# Mutations in a minibinder against a DUF1844 domain-containing protein

The target, a DUF1844 domain-containing protein from Actinomycetota (possibly a single domain of it): MSNTPDPENSRTNKTNEAGQEKLAELDRLRNEILSSSPEIVIANHCFGLFELAAIYLSDSPPRLRDATLAIDALAGLAGSIKGRLGEYELEILDGISQLRLAFVQMSTLSTETAKTD

The starting design, a 73-residue minibinder: MARYLEKLKEAAERLVREGGLDEEEADEAILEAVEEVADQIEEELEEEGRRLSPREVRRMYFILKFFYRHGRR

In silico complex, binder last:
């Protein structure tokens, strides 16, 4: 018979604690969202679409079709709520412009690379 | 969280001006810059008891790297 603590009890207690910690974390996240203005929360989603587009453009080779979808989604979202994001609006619109410029640059390089040997 | 993209763009512009970084060195500098911007934002959030999530910090890396590689000057 084992003289050591039962490992199965240890794992069971650890699982219960992890589950309770997860639920507490989810509640903190919920409260953090509700404590923010909707403009901030929605701007954060826009930053996520910016990130997605940036990731697609950064691949080797760039995922230009996927990047176009992300850029168009961001632009469509920003356009549908025009005038409603306050100080974030100009920042997001400028970001869309920079994504589009990067897309054109990457599209040109892709064409040049395909033409060379 | 005011000027989120602007802070990341400005950090990237500083790295471009310094120049002379290969790809590995640039990634390391970008990570350091992300940490600096994250600290700046968290100081602004401190009175509210809020912190950046790990996902939000990882997002900053990809955005800052985008501005570093593709940002208009």
């Amino acid at each position: 018979m084992s003289n050591t603590p039962d490992p199965e009890n240890s794992r069971t207690n650890k699982t219960n604690e992890a589950g309770q910690e997860k639920l507490a974390e989810l509640d903190r996240l919920r409260n953090e969202i509700l404590s923010s203005s909707p403009e901030i929360v929605i701007a954060n989603h826009c930053f996520g679409l910016f990130e997605l587009a940036a990731i697609y453009l950064s691949d080797s080779p760039p995922r230009l079709r996927d990047a176009t979808l992300a850029i168009d989604a961001l632009a469509g979202l920003a356009g549908s709520i025009k005038g409603r994001l306050g100080e974030y609006e100009l920042e997001i619109l400028d970001g869309i412009s920079q994504l589009r410029l990067a897309f054109v640059q990457m599209s040109t390089l892709s064409t040049e690379t395909a033409k060379t040997d | 969280m005011a000027r989120y993209l602007e802070k990341l763009k400005e950090a990237a512009e500083r790295l471009v001006r310094e120049g002379g970084l290969d790809e590995e060195e640039a990634d390391e500098a970008i990570l350091e810059a992300v940490e600096e911007v994250a600290d700046q934002i968290e100081e602004e959030l401190e009175e509210e008891g809020r912190r950046l999530s790990p996902r939000e910090v990882r997002r900053m890396y990809f955005i800052l790297k985008f501005f570093y590689r593709h940002g208009r000057r």

The site was largely helical. Target residues Phe47, Phe50, Ala54, Ile55, Leu99, Ala102 and Met106 offered nonpolar surface, interspersed with polar Asn44 and Gln98 and acidic Glu51, Glu91 and Asp94. The starting binder laid its first helix against target Phe47 and Glu91, while its third helix ran from target Asn44 across to Met106.

All structures and outcomes here were computed, so experiments might tell a different story about binding. Each design was made from the best one so far, the incumbent, and compared with it.

## p.Phe67Met

The mutation p.Phe67Met, in the binder's third helix, was predicted to be strongly deleterious. The original ring had rested against target Phe50 and Gln98, and with methionine the binder could not be placed reliably. A flexible thioether was probably a poor substitute for a flat ring beside another aromatic. The starting design remained the incumbent.

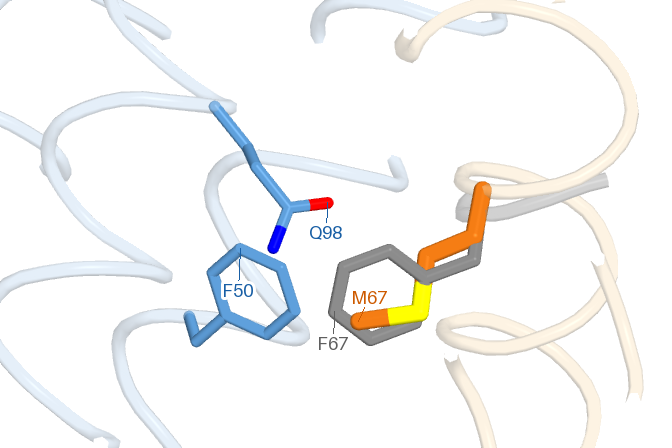
Binder p.Phe67Met beside target Phe50 and Gln98, with the old side chain gray, the new one orange and target residues blue. These views use one predicted model apiece and draw its polar contacts as dashes; the description keeps to bonds found in a majority of the models.

## p.Arg50Tyr

In a binder loop, p.Arg50Tyr was predicted to be deleterious and was dropped. Arginine had formed a salt bridge with target Glu32, whereas tyrosine found no lasting partner. Binder Arg59 also lost its hydrogen bond to the backbone of target Asn44. Removing a positive charge near an acidic residue plausibly accounted for part of the cost.

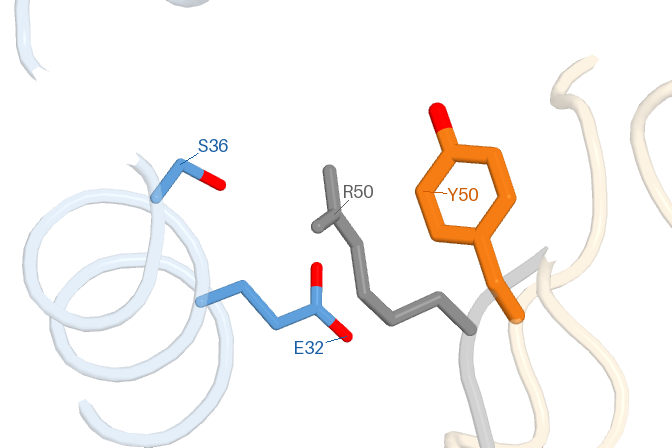
Binder p.Arg50Tyr with target Glu32 and Ser36.

## p.Tyr4Val + p.Lys9Tyr + p.Phe66Met + p.His70Val

The prediction for p.Tyr4Val + p.Lys9Tyr + p.Phe66Met + p.His70Val was strongly deleterious, so the incumbent stood. In the binder's first helix, Tyr4 had contacted target Phe47 and Glu91, and Lys9 had paired with target Asp94. In its third, Phe66 had covered a patch around target Ala54 and Leu99, and His70 had met target Ala102 and Met106. No dependable complex emerged. Losing ring surface on both helices may have been responsible, but this design could not separate the mutations.

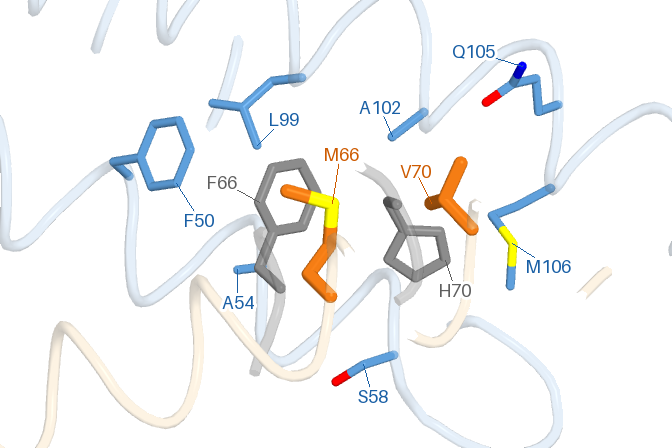
Binder p.Phe66Met + p.His70Val among target Phe50, Ala54, Leu99, Ala102 and Met106.

## p.Arg3Lys

Near the binder's N terminus, p.Arg3Lys was predicted to be neutral and was not retained. Both side chains only grazed target Glu91, so the exchange preserved the charge and had little contact to disturb.

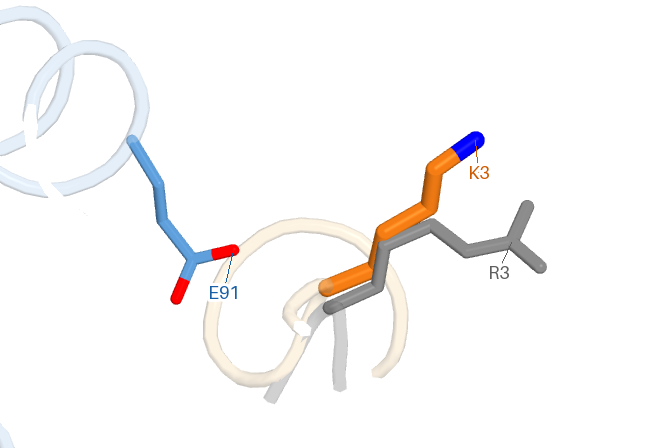
Binder p.Arg3Lys near target Glu91.

## p.Phe67Lys

With p.Phe67Lys, the predicted effect was strongly deleterious, and the incumbent was unchanged. Phenylalanine had lain against target Phe50 and Gln98, while the lysine design had no well-defined position on the target. Lysine offers no flat face, and its charge would probably be costly to shield from water beside the target's aromatic ring.

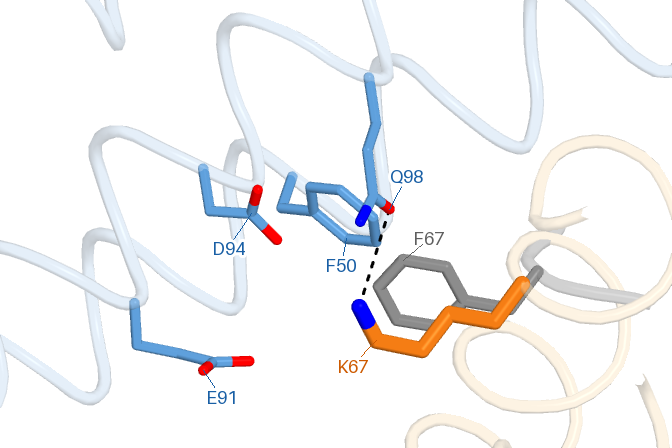
Binder p.Phe67Lys with target Phe50, Glu91, Asp94 and Gln98.

## p.Phe66Met

On its own, p.Phe66Met was predicted to be strongly deleterious and was discarded. The binder's ring had nestled among target Phe50, Ala54, Gln98, Leu99 and Ala102, and without it the docking became uncertain. Small alanines can leave a hollow that a rigid ring fills well, so hydrophobicity alone seemed insufficient. This mutation was enough to produce the kind of loss seen in the earlier combination, though that did not clear its companions.

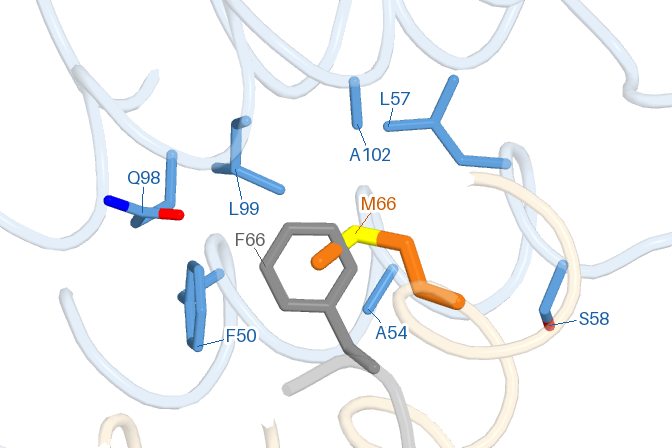
Binder p.Phe66Met among target Phe50, Ala54, Gln98, Leu99 and Ala102.

## p.Phe67Tyr

Adding a hydroxyl through p.Phe67Tyr was predicted to be beneficial, and this design became the incumbent. Tyrosine preserved the packing against target Phe50 and Gln98. Elsewhere, binder Leu5 reached target Ile92, binder Arg59 gained a hydrogen bond to target Asn44, and the backbone of binder Arg72 bonded to target Gln98. A similar ring with a polar tip may have suited this partly polar surface, although the hydroxyl showed no hydrogen bond to the target in this design.

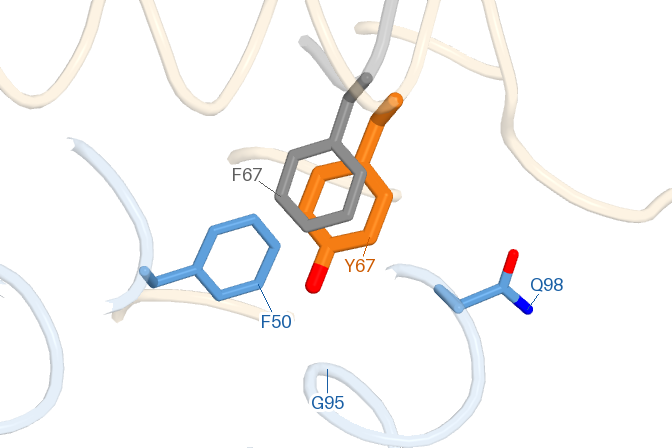
Binder p.Phe67Tyr beside target Phe50, Gly95 and Gln98.

## p.Leu5Gly + p.Arg69Lys

The pair p.Leu5Gly + p.Arg69Lys was predicted to be strongly deleterious, and neither was kept. Binder Leu5 had fitted against target Phe47, Phe50, Glu91 and Ile92. Glycine merely brushed target Glu91, and the backbone hydrogen bonds from binder positions 4 and 5 to that residue disappeared. Binder position 69 gave up only a faint contact with target Ser58. Glycine, which removes the side chain and tends to loosen helices, was the likelier cause.

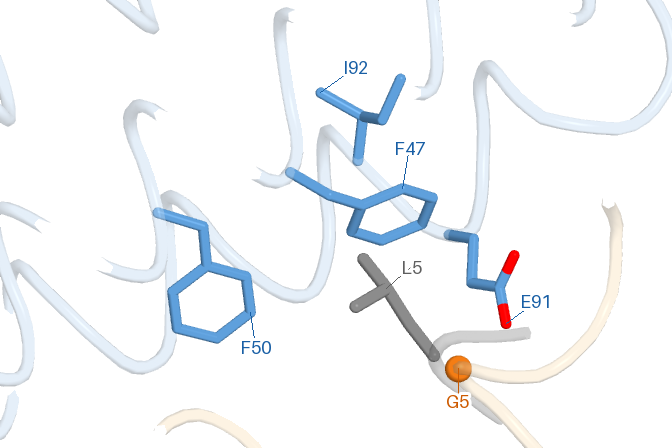
Binder p.Leu5Gly with target Phe47, Phe50, Glu91 and Ile92.

## p.Met1Ser + p.Arg69Lys + p.His70Lys + p.Arg72Met

Changing both ends of the binder with p.Met1Ser + p.Arg69Lys + p.His70Lys + p.Arg72Met was predicted to be strongly deleterious. Binder Ser1 lacked methionine's packing against target Phe47 and its backbone bond to target Tyr88. Binder Lys70 bonded to target Gln98 but abandoned target Ala102 and Met106, and binder position 72 lost its backbone bond to target Gln98. Binder position 69 stayed marginal.

Although binder Arg73 reached target Gln105, binder Leu5 and Ile63 parted from target Ile92 and Glu51, respectively. The lost packing probably outweighed the gains, with no single mutation identifiable as the cause. The incumbent held.

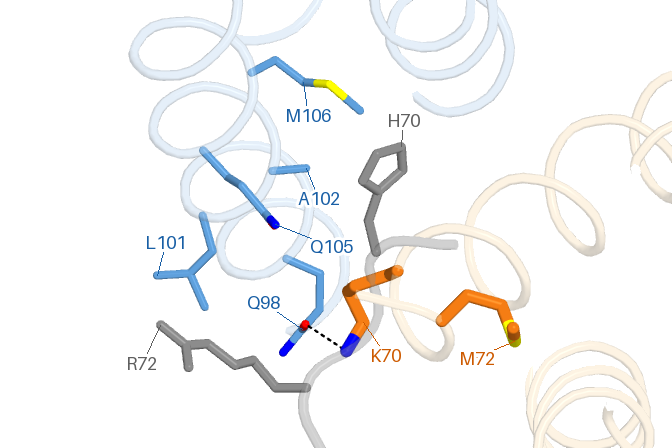
Binder p.His70Lys + p.Arg72Met with target Gln98, Leu101, Ala102, Gln105 and Met106.

## p.Phe62Asn

A neutral effect was predicted for p.Phe62Asn in the third helix, leaving the incumbent in place. Asparagine retained the ring's contacts with target Glu51 and Ile55 and added a hydrogen bond to that glutamate, while binder Leu5 lost touch with target Ile92. The polar bond may have compensated for the reduced nonpolar surface.

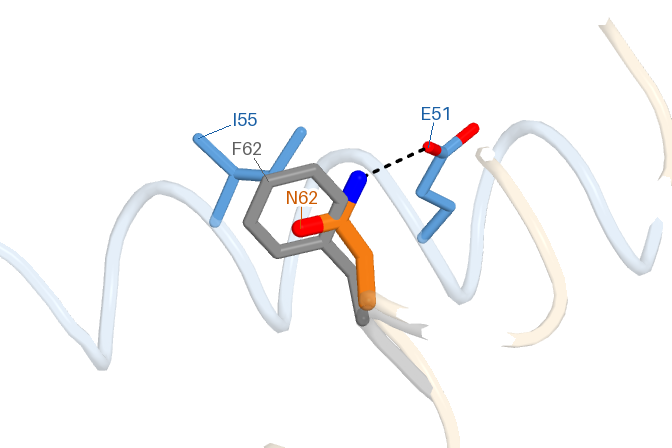
Binder p.Phe62Asn beside target Glu51 and Ile55.

## p.Glu23Asp + p.Arg69Lys

Together, p.Glu23Asp + p.Arg69Lys were predicted to be neutral and were not carried forward. Binder position 23, in the second helix, had no persistent target contact with either acid, and binder Lys69 lost only a glancing approach to target Ser58. This tolerance suggested that the earlier losses involving p.Arg69Lys came mainly from the accompanying mutations.

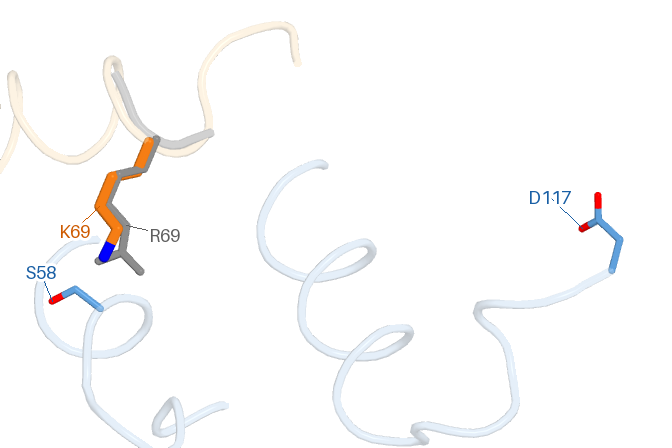
Binder p.Arg69Lys with target Ser58 and Asp117.

## p.Phe66Leu

The mutation p.Phe66Leu was predicted to be strongly deleterious and was set aside. Phenylalanine had spanned the target patch from Phe50 and Ala54 to Leu99 and Ala102, but leucine yielded no trustworthy arrangement of the complex. Taken with the methionine result, this implied a need for the ring's size and shape.

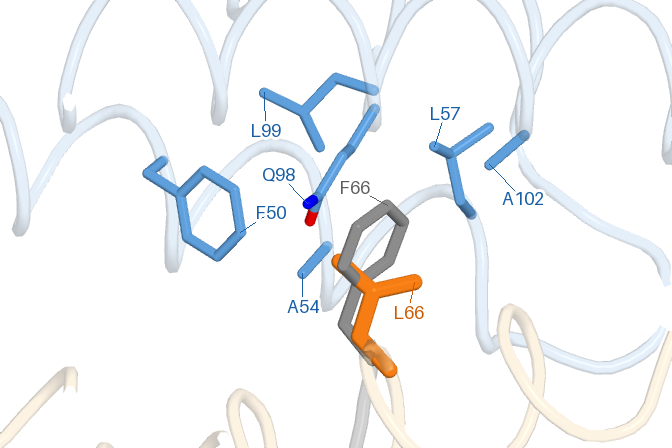
Binder p.Phe66Leu among target Phe50, Ala54, Leu57, Leu99 and Ala102.

## p.Ala2Lys + p.Phe62Asn

Combining p.Ala2Lys + p.Phe62Asn was predicted to be beneficial, and both joined p.Phe67Tyr in the incumbent. Binder Asn62 again hydrogen-bonded to target Glu51 and lay against target Ile55. Binder Ala2 had skimmed target Glu87 and Tyr88, whereas lysine made no stable contact. Since p.Phe62Asn alone had been neutral, the gain appeared to require the lysine, by itself or in combination. The contacts did not explain why, though longer-range attraction to the acidic target was one possibility.

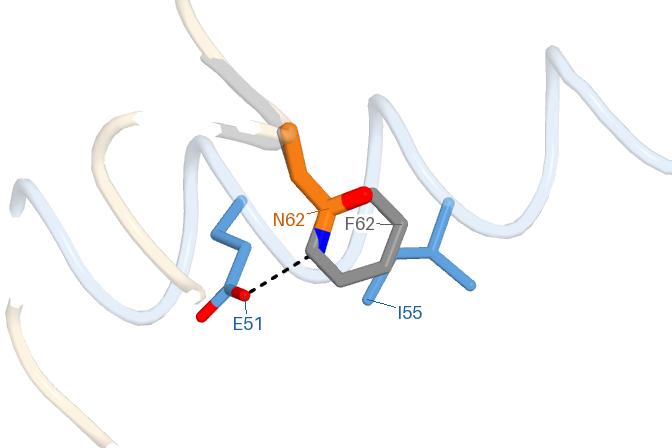
Binder p.Phe62Asn with target Glu51 and Ile55.

## p.Tyr4Phe + p.Arg59Met + p.Phe66Tyr + p.Gly71Ile

A strongly deleterious effect was predicted for p.Tyr4Phe + p.Arg59Met + p.Phe66Tyr + p.Gly71Ile, and none was adopted. Binder Met59 still touched target Phe47 and Glu51 but lacked arginine's salt bridge to that glutamate and its bond to the target Asn44 backbone. Binder Tyr66 exchanged target Gln98 for Leu57. Binder Phe4 stayed on target Phe47 and added a backbone bond to target Glu91, while binder Ile71 lost glycine's slight contact with target Gln98.

Binder Arg69 and His70 gained bonds to target Ser58, but the histidine left target Ala102 and binder Lys9 separated from target Asp94. Either the missing arginine charge or a hydroxyl in the nonpolar hollow could have contributed.

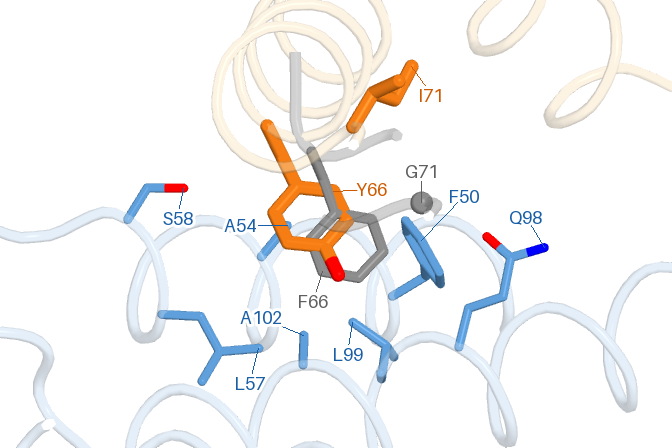
Binder p.Phe66Tyr + p.Gly71Ile with target Phe50, Ala54, Leu57, Gln98, Leu99 and Ala102.

## p.Tyr67Met + p.Arg69Lys

For p.Tyr67Met + p.Arg69Lys, the prediction was deleterious, and the incumbent stayed. Binder Met67 kept tyrosine's contact with target Phe50 but not with target Gln98. Binder Phe66 also left that glutamine and met target Leu57, while binder Leu5 and Lys69 lost touch with target Ile92 and Ser58, respectively. Given the earlier tolerance of p.Arg69Lys, removal of the ring was the more probable cause.

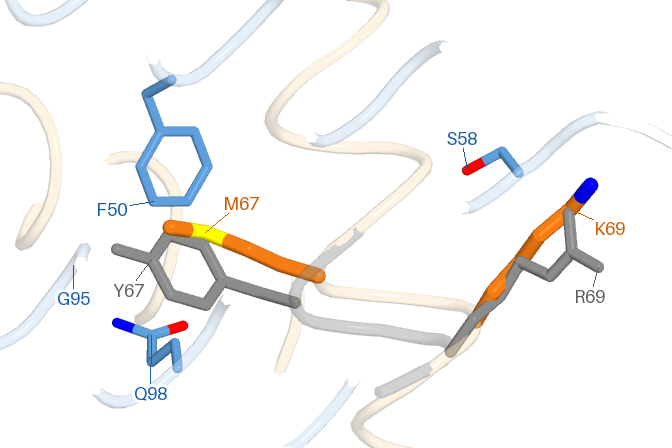
Binder p.Tyr67Met + p.Arg69Lys with target Phe50, Ser58, Gly95 and Gln98.

## p.Tyr4Met + p.Glu6Arg + p.Glu48Ser + p.His70Trp

The set p.Tyr4Met + p.Glu6Arg + p.Glu48Ser + p.His70Trp was predicted to be beneficial, and all entered the incumbent. Where histidine had met target Ala102 and Met106, binder Trp70 also covered target Gln98, Leu101 and Gln105, hydrogen-bonding to the last. Binder Met4 remained on target Phe47 and gained a backbone bond to target Glu91, as binder position 6 lost one. Binder position 48 had no steady contact before or after.

New hydrogen bonds linked binder Tyr67 to target Gln98 and binder Arg69 to the target Ser58 backbone. Binder Phe66 traded target Phe50 for Leu57, binder Leu5 left target Ile92, and binder Lys9 lost its salt bridge to target Asp94. The broad indole, able to pack and donate a hydrogen bond, was a plausible contributor, but no design isolated it.

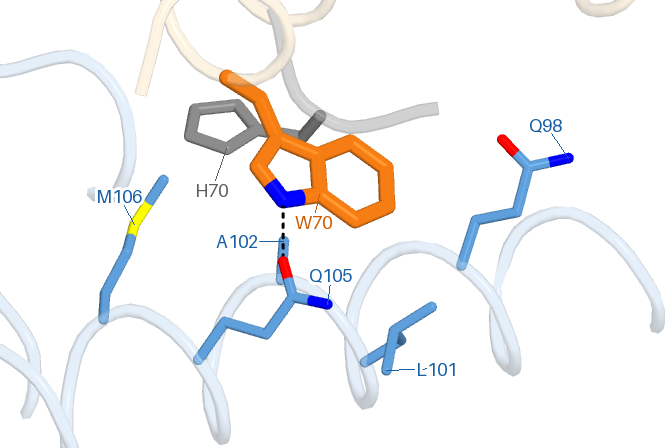
Binder p.His70Trp with target Gln98, Leu101, Ala102, Gln105 and Met106.

## p.Arg50His + p.Glu56Leu + p.Arg59Glu + p.Tyr67Ser

Introducing p.Arg50His + p.Glu56Leu + p.Arg59Glu + p.Tyr67Ser was predicted to be strongly deleterious, and the incumbent was kept. Binder Arg50 had only skirted target Ile40 and Asn44, but binder Glu56 had bonded to target Asn44, binder Arg59 to target Asn44 and Glu51, and binder Tyr67 to target Gln98. The new design could not be docked with confidence. Placing an acid opposite target Glu51 and removing the tyrosine ring were both credible causes.

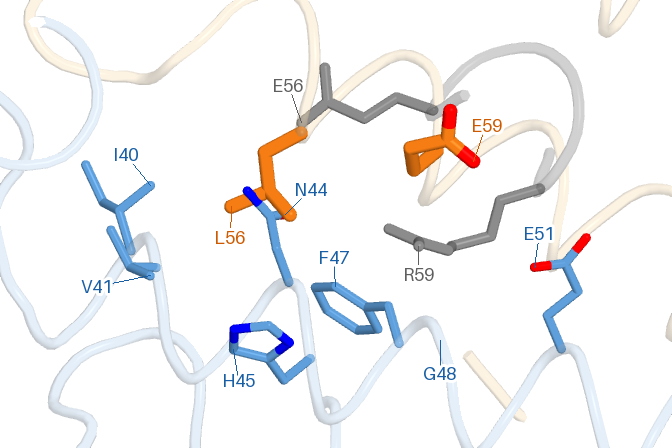
Binder p.Glu56Leu + p.Arg59Glu, laid onto the earlier design's pose, with target Ile40, Asn44, Phe47, Gly48 and Glu51.

## p.Lys9Leu + p.Tyr67Trp

The combination p.Lys9Leu + p.Tyr67Trp was predicted to be strongly deleterious and was not retained. Binder Trp67 leaned on target Phe50 but lacked tyrosine's packing and hydrogen bond with target Gln98, which binder Lys9 had only lightly touched before its replacement. Binder Met1, Leu5 and Trp70 also lost target Phe47, Phe50 and Gln98, respectively. The larger ring may have displaced its neighbours, although a role for the new leucine could not be excluded.

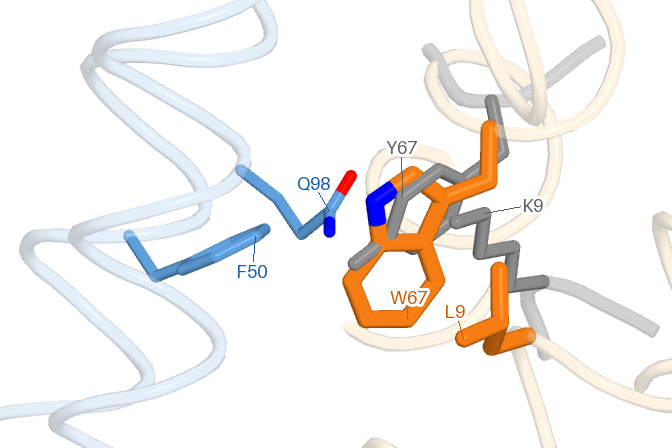
Binder p.Lys9Leu + p.Tyr67Trp with target Phe50 and Gln98.

## The resulting design

The best design carried p.Ala2Lys + p.Tyr4Met + p.Glu6Arg + p.Glu48Ser + p.Phe62Asn + p.Phe67Tyr + p.His70Trp. Together these were predicted to be strongly beneficial relative to the start, and the interface was modelled with confidence.

Its sequence: MKRMLRKLKEAAERLVREGGLDEEEADEAILEAVEEVADQIEEELEESGRRLSPREVRRMYNILKFYYRWGRR

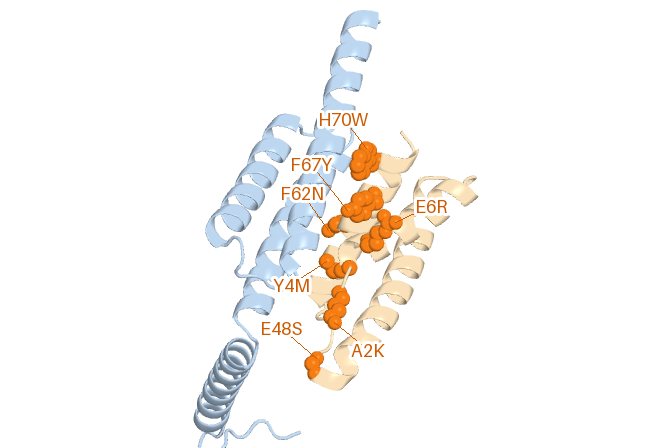
The whole final complex, with the target pale blue, the binder pale orange and side chains that differ from the start as orange spheres.

## What the predictions favored against this target

The predictions favored a cluster of aromatics on the binder's third helix. Binder position 66 did best with phenylalanine against target Ala54, Leu57, Leu99 and Ala102, and position 67 with tyrosine beside target Gln98. Tryptophan at binder position 70 extended the interface to target Leu101 and Gln105, though its benefit was seen only in combination.

Around this cluster, the favored binder covered target Phe47 with nonpolar side chains at positions 1, 4 and 5, notably leucine at 5, and offered first-helix backbone to target Glu91. It met target Glu51 with its own Arg58, Arg59 and Asn62, and target Asn44 with its Glu56 and Arg59. Binder Lys2 paired with target Glu87 in the final model.

The clearest things to avoid were methionine or leucine at binder position 66 and methionine or lysine at 67. Evidence from combinations also weighed against serine or tryptophan at 67, glycine at 5, and loss of the positive charge at 59. Charge-preserving swaps at binder positions 3, 23 and 69 offered no predicted gain.